User: The target is a bacterial addiction module antidote protein of the HigA family: MKIPTHRPPTHPGEMLLEEFMIDQSLTPQKIAESIGVTEQQIVDLIAGKQHITPSLALRLSRFFGISVDFWMNLQVRWDLLYYAQQAEAEFLNTINPFVA

The starting minibinder is: HSKAEELQEERRQILAKKFAEYLEKLAAEGASEGELENVKSEMAEVAEEFGFDPEEFMEDLEEELAAR

Predicted structure:
Amino acid sequence: MKIPTHRPPTHPGEMLLEEFMIDQSLTPQKIAESIGVTEQQIVDLIAGKQHITPSLALRLSRFFGISVDFWMNLQVRWDLLYYAQQAEAEFLNTINPFVA
Amino acid sequence: HSKAEELQEERRQILAKKFAEYLEKLAAEGASEGELENVKSEMAEVAEEFGFDPEEFMEDLEEELAAR
């Protein structure tokens, strides 16, 4: 049985919403206006439909005062989990179901 | 050479294949050698979380990359 040794990776949009927006009462509109992107881009990021691009990471870094690498590494870890999930699904397809 | 070990090796090799696909995508999008090495380090950590020895995983990954 494998138990994680550290906190599971957080989706970049979930990190933005839960760690930076809720307690500060920030809206997607306010962030978008402040960093010069569309409100829809922030909404899509929160929903997991938008990747953190380098340009977006720079803007979030300047606005929140946190390193660009913080934002970029969240995206890398999330992408890796997506690919690992595909690998697990492929492996599961090699298992023959038990026939009762 | 137990059956359980063979299945774990197959699982590890499939993961390495998928991660090799991701690295090829990043390289095609213009990722630098340094960026790719950082991603490989993250890959070893993810493989360990899935129950694999990171050194054995990295051997499989490098074999996949060399075959491409």
């Amino acid at each position: 049985m494998k138990i994680p040794t550290h906190r599971p990776p957080t989706h970049p949009g979930e990190m933005l919403l839960e760690e930076f927006m809720i307690d500060q009462s920030l809206t997607p509109q306010k962030i978008a206006e402040s960093i010069g992107v569309t409100e829809q881009q922030i909404v899509d990021l929160i929903a997991g439909k938008q990747h953190i691009t380098p340009s977006l990471a720079l803007r979030l870094s300047r606005f929140f005062g946190i390193s660009v690498d913080f934002w970029m590494n969240l995206q890398v870890r999330w992408d890796l989990l997506y690919y690992a999930q595909q690998a697990e699904a492929e492996f599961l397809n090699t298992i023959n179901p038990f026939v009762a | 050479h137990s059956k359980a070990e063979e299945l774990q090796e197959e699982r590890r090799q499939i993961l390495a294949k998928k991660f090799a696909e991701y690295l090829e995508k990043l390289a095609a999008e213009g990722a630098s050698e340094g960026e790719l090495e950082n991603v490989k380090s993250e890959m070893a950590e993810v493989a360990e979380e899935f129950g694999f020895d990171p050194e054995e995983f990295m051997e499989d990954l490098e074999e996949e990359l060399a075959a491409r």

Where do they meet?

Advisor: Two binder helices lie along a helical stretch of the target, covering its V76, L80, Y83, A84, A87 and F91 and forming salt bridges with its R77, E88 and E90. All structures and outcomes here are computed, not measured.

User: Are I to G at position 14, K to L at 18 and K to I at 25 likely to make the binder stickier?

Advisor: No, likely far less sticky, so the start remains the working design. Glycine removes the side chain resting on target A87, E90 and F91, and leucine cannot keep the salt bridge to E90. Either could matter, but the variant cannot be placed reliably.

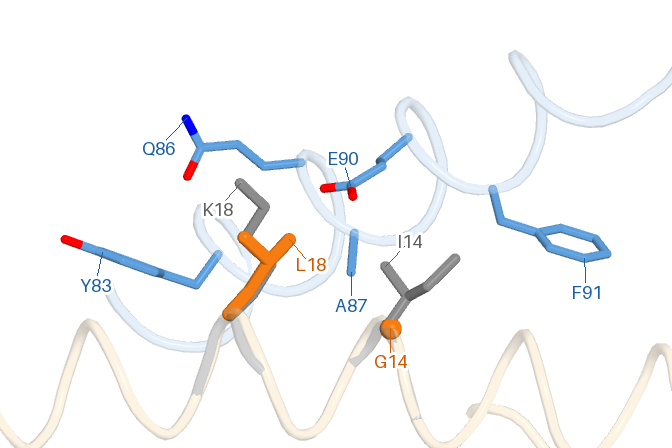
I to G at 14 and K to L at 18, overlaid on the earlier pose near target A87, E90 and F91, with old side chains gray, new ones orange and target residues blue. Here and below, any dashes link polar atoms that lie close in one sampled model; some don't hold up in repeat predictions, and the text doesn't count them.

User: What follows from L to F at position 15 with E to W at 45?

Advisor: Nothing, by prediction, so neither is kept. Binder F15 still covers target A84 and A87 and adds E88. W45 leans on target R77, which loses its salt bridges to binder positions 45 and 49. Gains and losses may cancel.

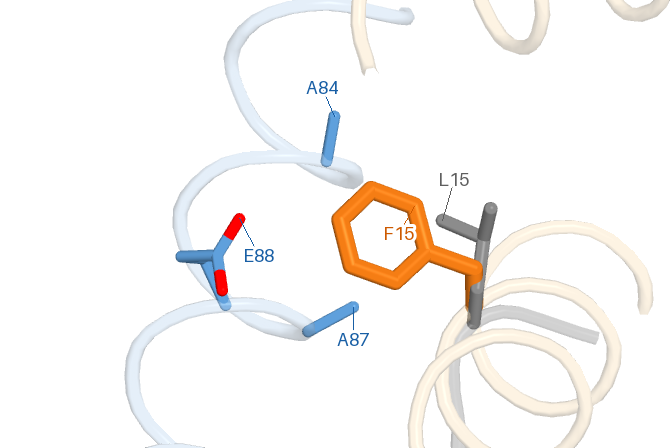
L to F at 15, beside target A84, A87 and E88.

User: Would E to A at position 10, E to L at 42 and E to D at 49 make a stronger or weaker candidate?

Advisor: Neither; predicted binding is about equal, and the start stays. Binder A10 still touches target F91. Positions 42 and 49 give up salt bridges to target R77, perhaps offset by L42 lying against N73, V76 and R77.

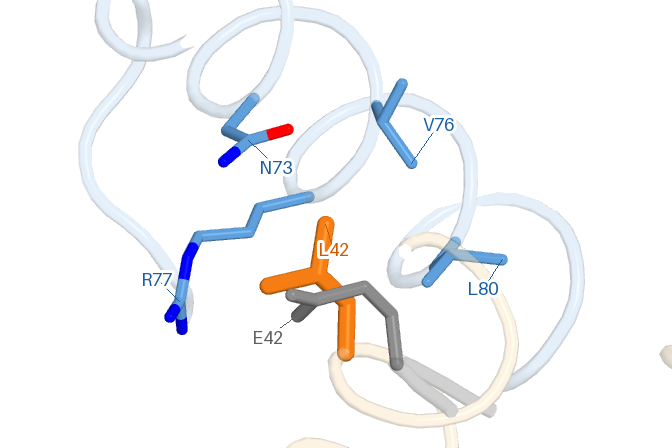
E to L at 42, beside target N73, V76 and R77.

User: Suppose I introduce F to I at position 19 and F to N at 50. What happens?

Advisor: Predicted binding falls sharply, and both are dropped. The original rings cover target L80, Y83, A84 and E88. No dependable pose emerges, plausibly because smaller or polar side chains cover this largely nonpolar surface poorly.

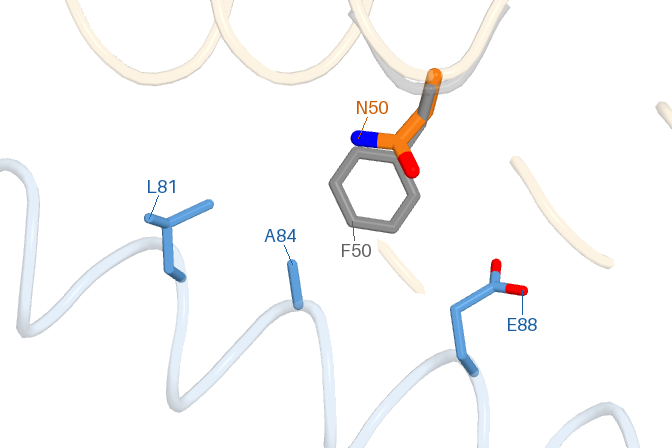
F to N at 50, overlaid on the earlier pose near target A84 and E88.

User: Is E to M at position 35 likely to make it stickier?

Advisor: Yes, likely stickier, and this becomes the working design. The glutamate has no steady partner, whereas methionine reaches target P54 and L58. Its long, flexible, nonpolar chain appears to suit that hydrophobic patch. Binder E29 also settles against P54.

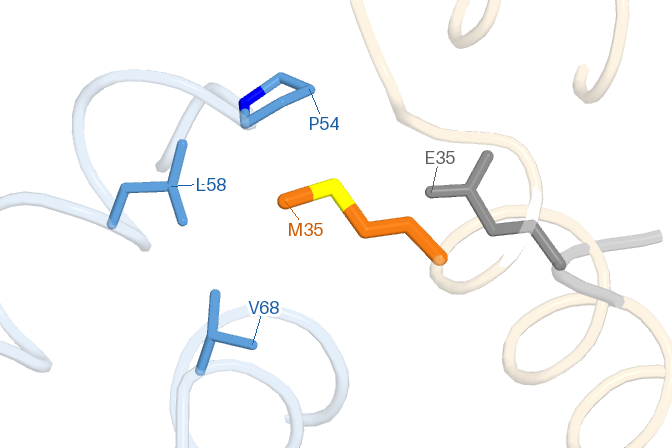
E to M at 35, beside target P54 and L58.

User: Give me a verdict on N to E at position 38 with E to L at 42.

Advisor: Decline, in predicted binding; neither is kept. Binder N38 touches target D69 and hydrogen-bonds to N73, while E38 brings a negative charge near D69, probably repelling it. L42 also forfeits polar bonds to target N73 and R77, so the blame cannot be separated.

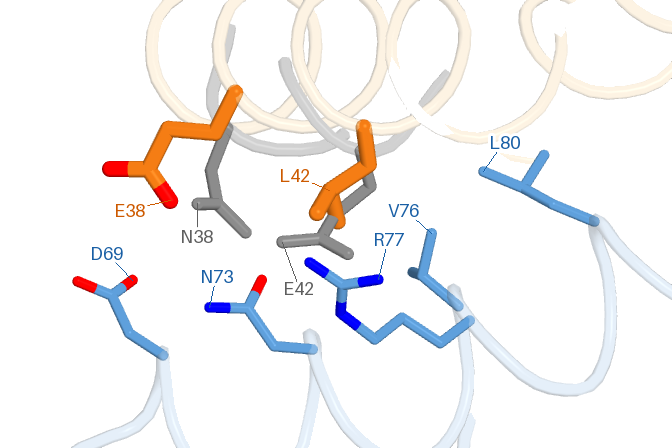
N to E at 38 and E to L at 42, beside target D69, N73 and R77.

User: Stronger or weaker with L to D at position 15 and E to H at 42?

Advisor: Weaker, the prediction suggests, so the working design stands. Binder D15 loses target A84 and puts charge against a nonpolar surface. H42 keeps the hydrogen bond to target N73 but lacks the salt bridge to R77.

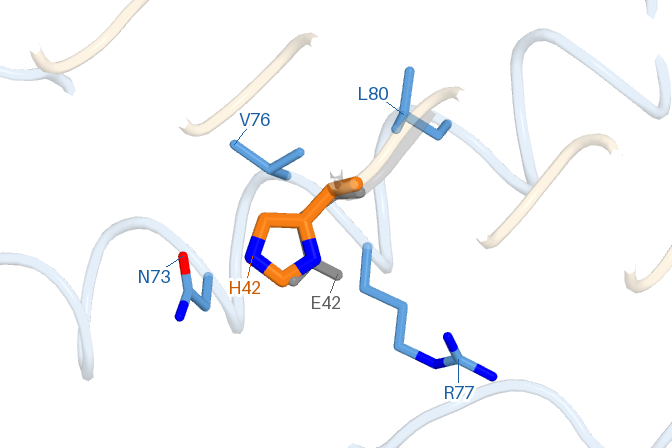
E to H at 42, beside target N73, V76 and R77.

User: What happens with L to F at position 7, E to M at 29 and E to F at 42?

Advisor: Binding is expected to decrease, and none is retained. Binder F7 and M29 keep their respective target partners, F91 and P54. However, F42 cannot form glutamate's bonds to target N73 and R77, and binder M35 leaves its patch, both plausible costs.

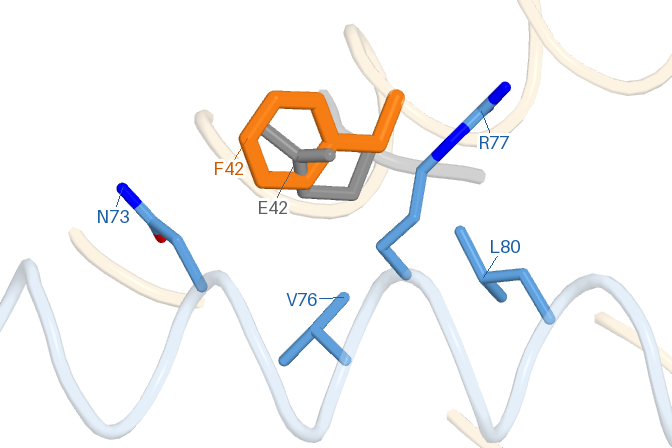
E to F at 42, beside target N73, V76 and R77.

User: Is M to V at position 35 likely to add stickiness?

Advisor: No, it is likely less sticky, so methionine stays. Valine makes no lasting contact with target P54 or L58. As both side chains are hydrophobic, this step suggests that reach matters.

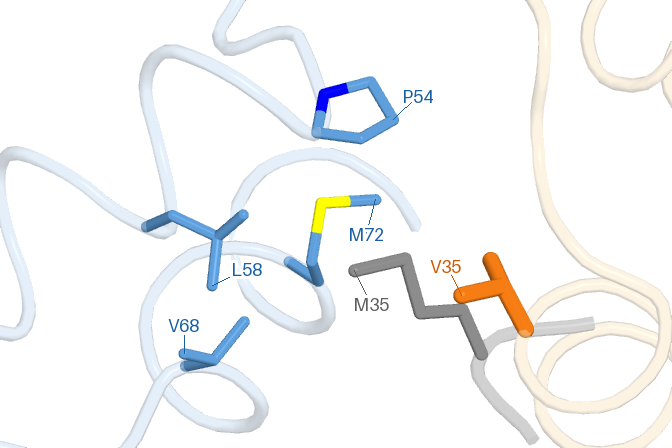
M to V at 35, with target P54 and L58.

User: What is the effect of E to R at position 9?

Advisor: None, as modelled, and it is not adopted. Neither side chain steadily touches the target, which probably explains why reversing the charge matters so little.

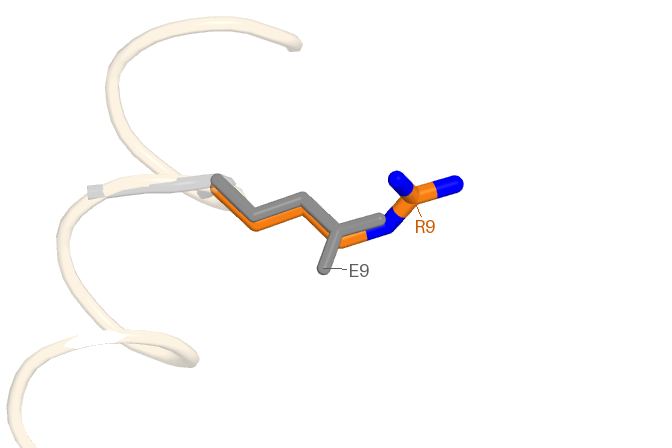
E to R at 9, with no target residue close enough to draw.

User: Would E to L at position 10 with E to P at 21 be stronger or weaker?

Advisor: Stronger, by prediction, and both join the working design. Binder L10 keeps target F91 and adds T94, a reasonable fit for a nonpolar side chain. Position 21 has no steady target contact either way, but proline could alter its helix, so leucine cannot take sole credit.

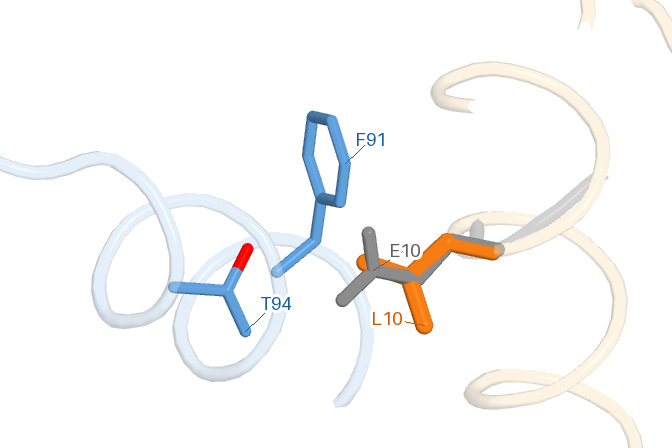
E to L at 10, beside target F91 and T94.

User: Say I introduce F to Y at position 19, E to D at 45 and E to S at 49. What then?

Advisor: Predicted binding drops steeply, with no trustworthy pose, and all are discarded. Tyrosine may bring an awkward hydroxyl among target L80, Y83 and A84. Serine cannot keep the salt bridge to target R77, which binder E45 only grazes.

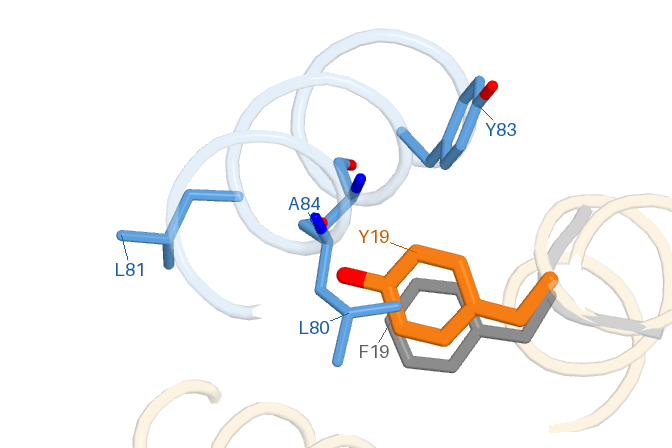
F to Y at 19, overlaid on the earlier pose near target L80, Y83 and A84.

User: Is V to A at position 39 likely to make it stickier?

Advisor: No, likely much less sticky, so valine stays. Binder V39 sits against target V76, and the alanine variant finds no convincing placement. Removing just two methyl groups may leave a gap where close packing is needed.

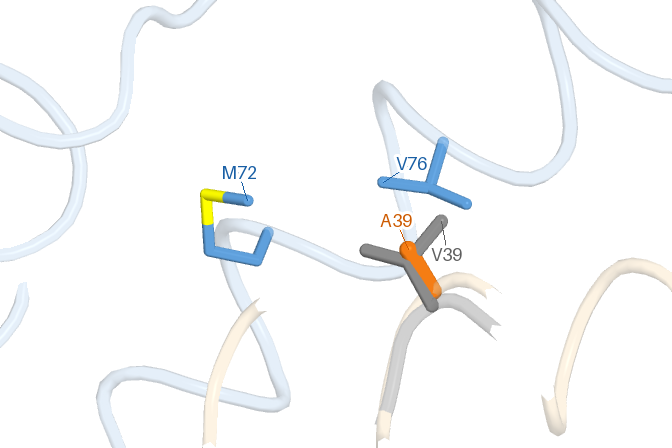
V to A at 39, overlaid on the earlier pose near target M72 and V76.

User: A verdict on F to N at position 19, M to Y at 35 and E to M at 42?

Advisor: Decline, as computed; the working design is unchanged. Binder N19 only brushes target L80 and Y83, Y35 loses target L58, and M42 touches target R77 without a salt bridge. Each could contribute.

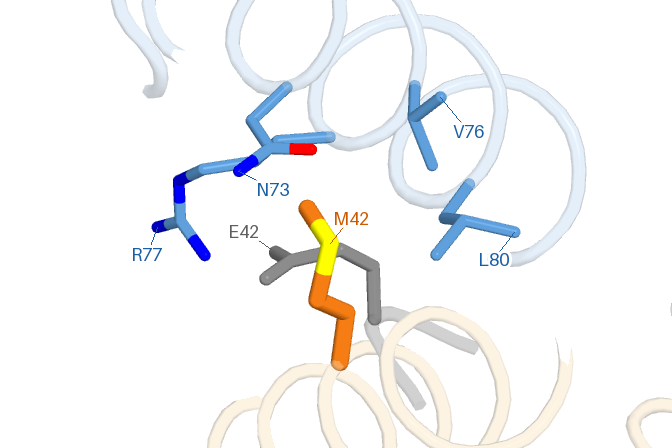
E to M at 42, beside target N73, V76 and R77.

User: Stronger or weaker with L to K at position 10 and M to Y at 35?

Advisor: Far weaker in the prediction, so both are rejected. Binder K10 still meets target F91 and T94, though now with a charge. Y35 trades target L58 for M72, and binder E29 and A31 lose target P54, suggesting that this end of the interface loosens.

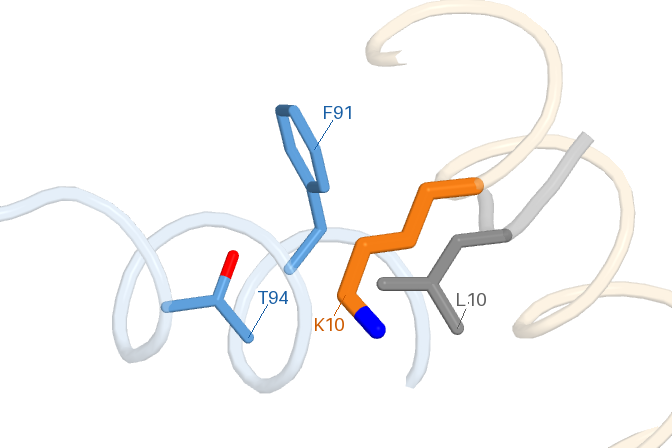
L to K at 10, beside target F91 and T94.

User: What happens if I introduce K to P at position 18, F to L at 50 and D to S at 53?

Advisor: Predicted binding increases, and all three carry forward. Binder P18 rests on target Y83, giving up lysine's salt bridge to E90. L50 only skims target A84, where phenylalanine meets both A84 and E88, and loop position 53 remains without a steady partner. These contacts do not explain the gain.

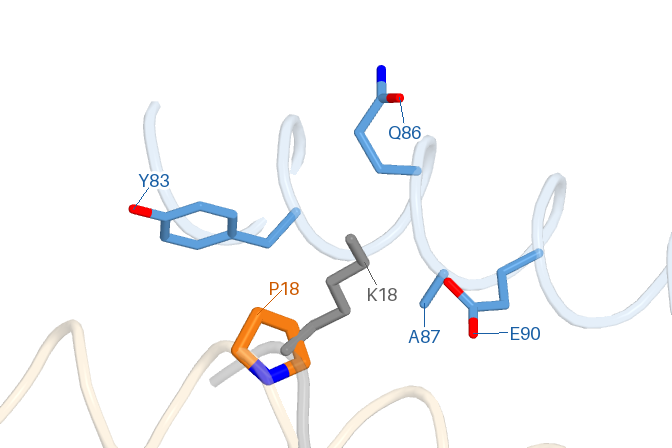
K to P at 18, beside target Y83, A87 and E90.

User: Is V to F at position 46 likely to make it stickier?

Advisor: No, likely less sticky, so valine remains. The ring extends beyond target L80 to R77, L81 and A84, but the binder's first helix loses contacts with target E88, F91 and T94. The added bulk may push that helix away.

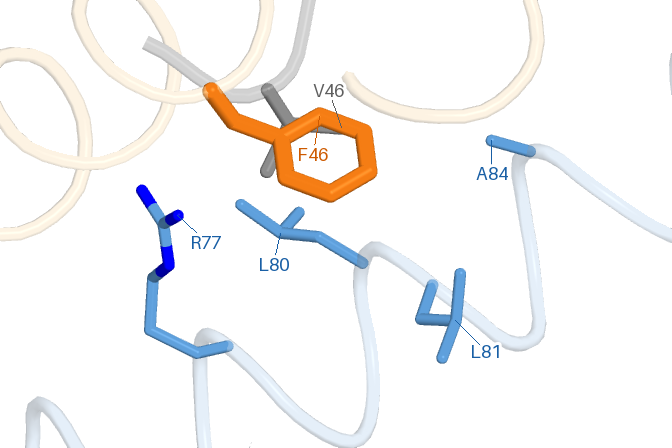
V to F at 46, beside target R77, L80, L81 and A84.

User: Which design is best overall?

Advisor: This one, predicted to bind far better than the start: HSKAEELQELRRQILAKPFAPYLEKLAAEGASEGMLENVKSEMAEVAEELGFSPEEFMEDLEEELAAR

It carries the mutations to L10, P18, P21, M35, L50 and S53.

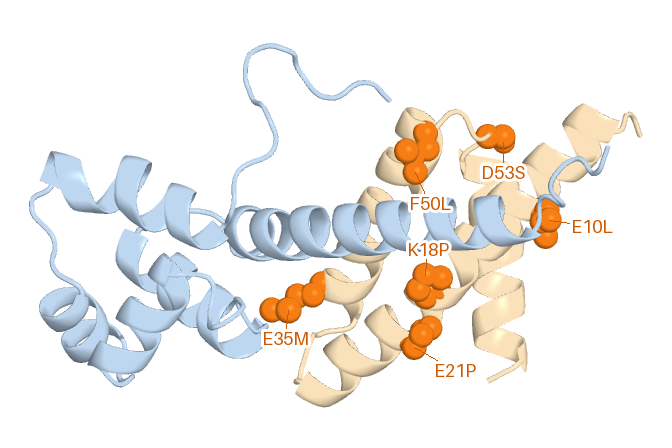
The final complex, with the target pale blue, the binder pale orange and side chains that differ from the start as orange spheres.

User: What does this target want from a binder?

Advisor: The predictions favor nonpolar side chains of well-matched size. Single mutations give the clearest evidence: a long methionine at binder position 35 reaching target L58, valine at 39 against target V76, and a compact valine at 46 against target L80.

Combined mutations more tentatively support binder L10 and I14 at target F91, L15 at target A84 and A87, and F19 at target L80 and Y83. Polar binder residues N38 and E42 suit target N73 and R77, although one variant loses the E42 salt bridge without a net cost. The prolines are favored only alongside their companion mutations.

The predictions argue against shrinking position 39, enlarging 46 or shortening 35, and less certainly against replacing F19, putting tyrosine at 35 or placing negative charge beside target D69.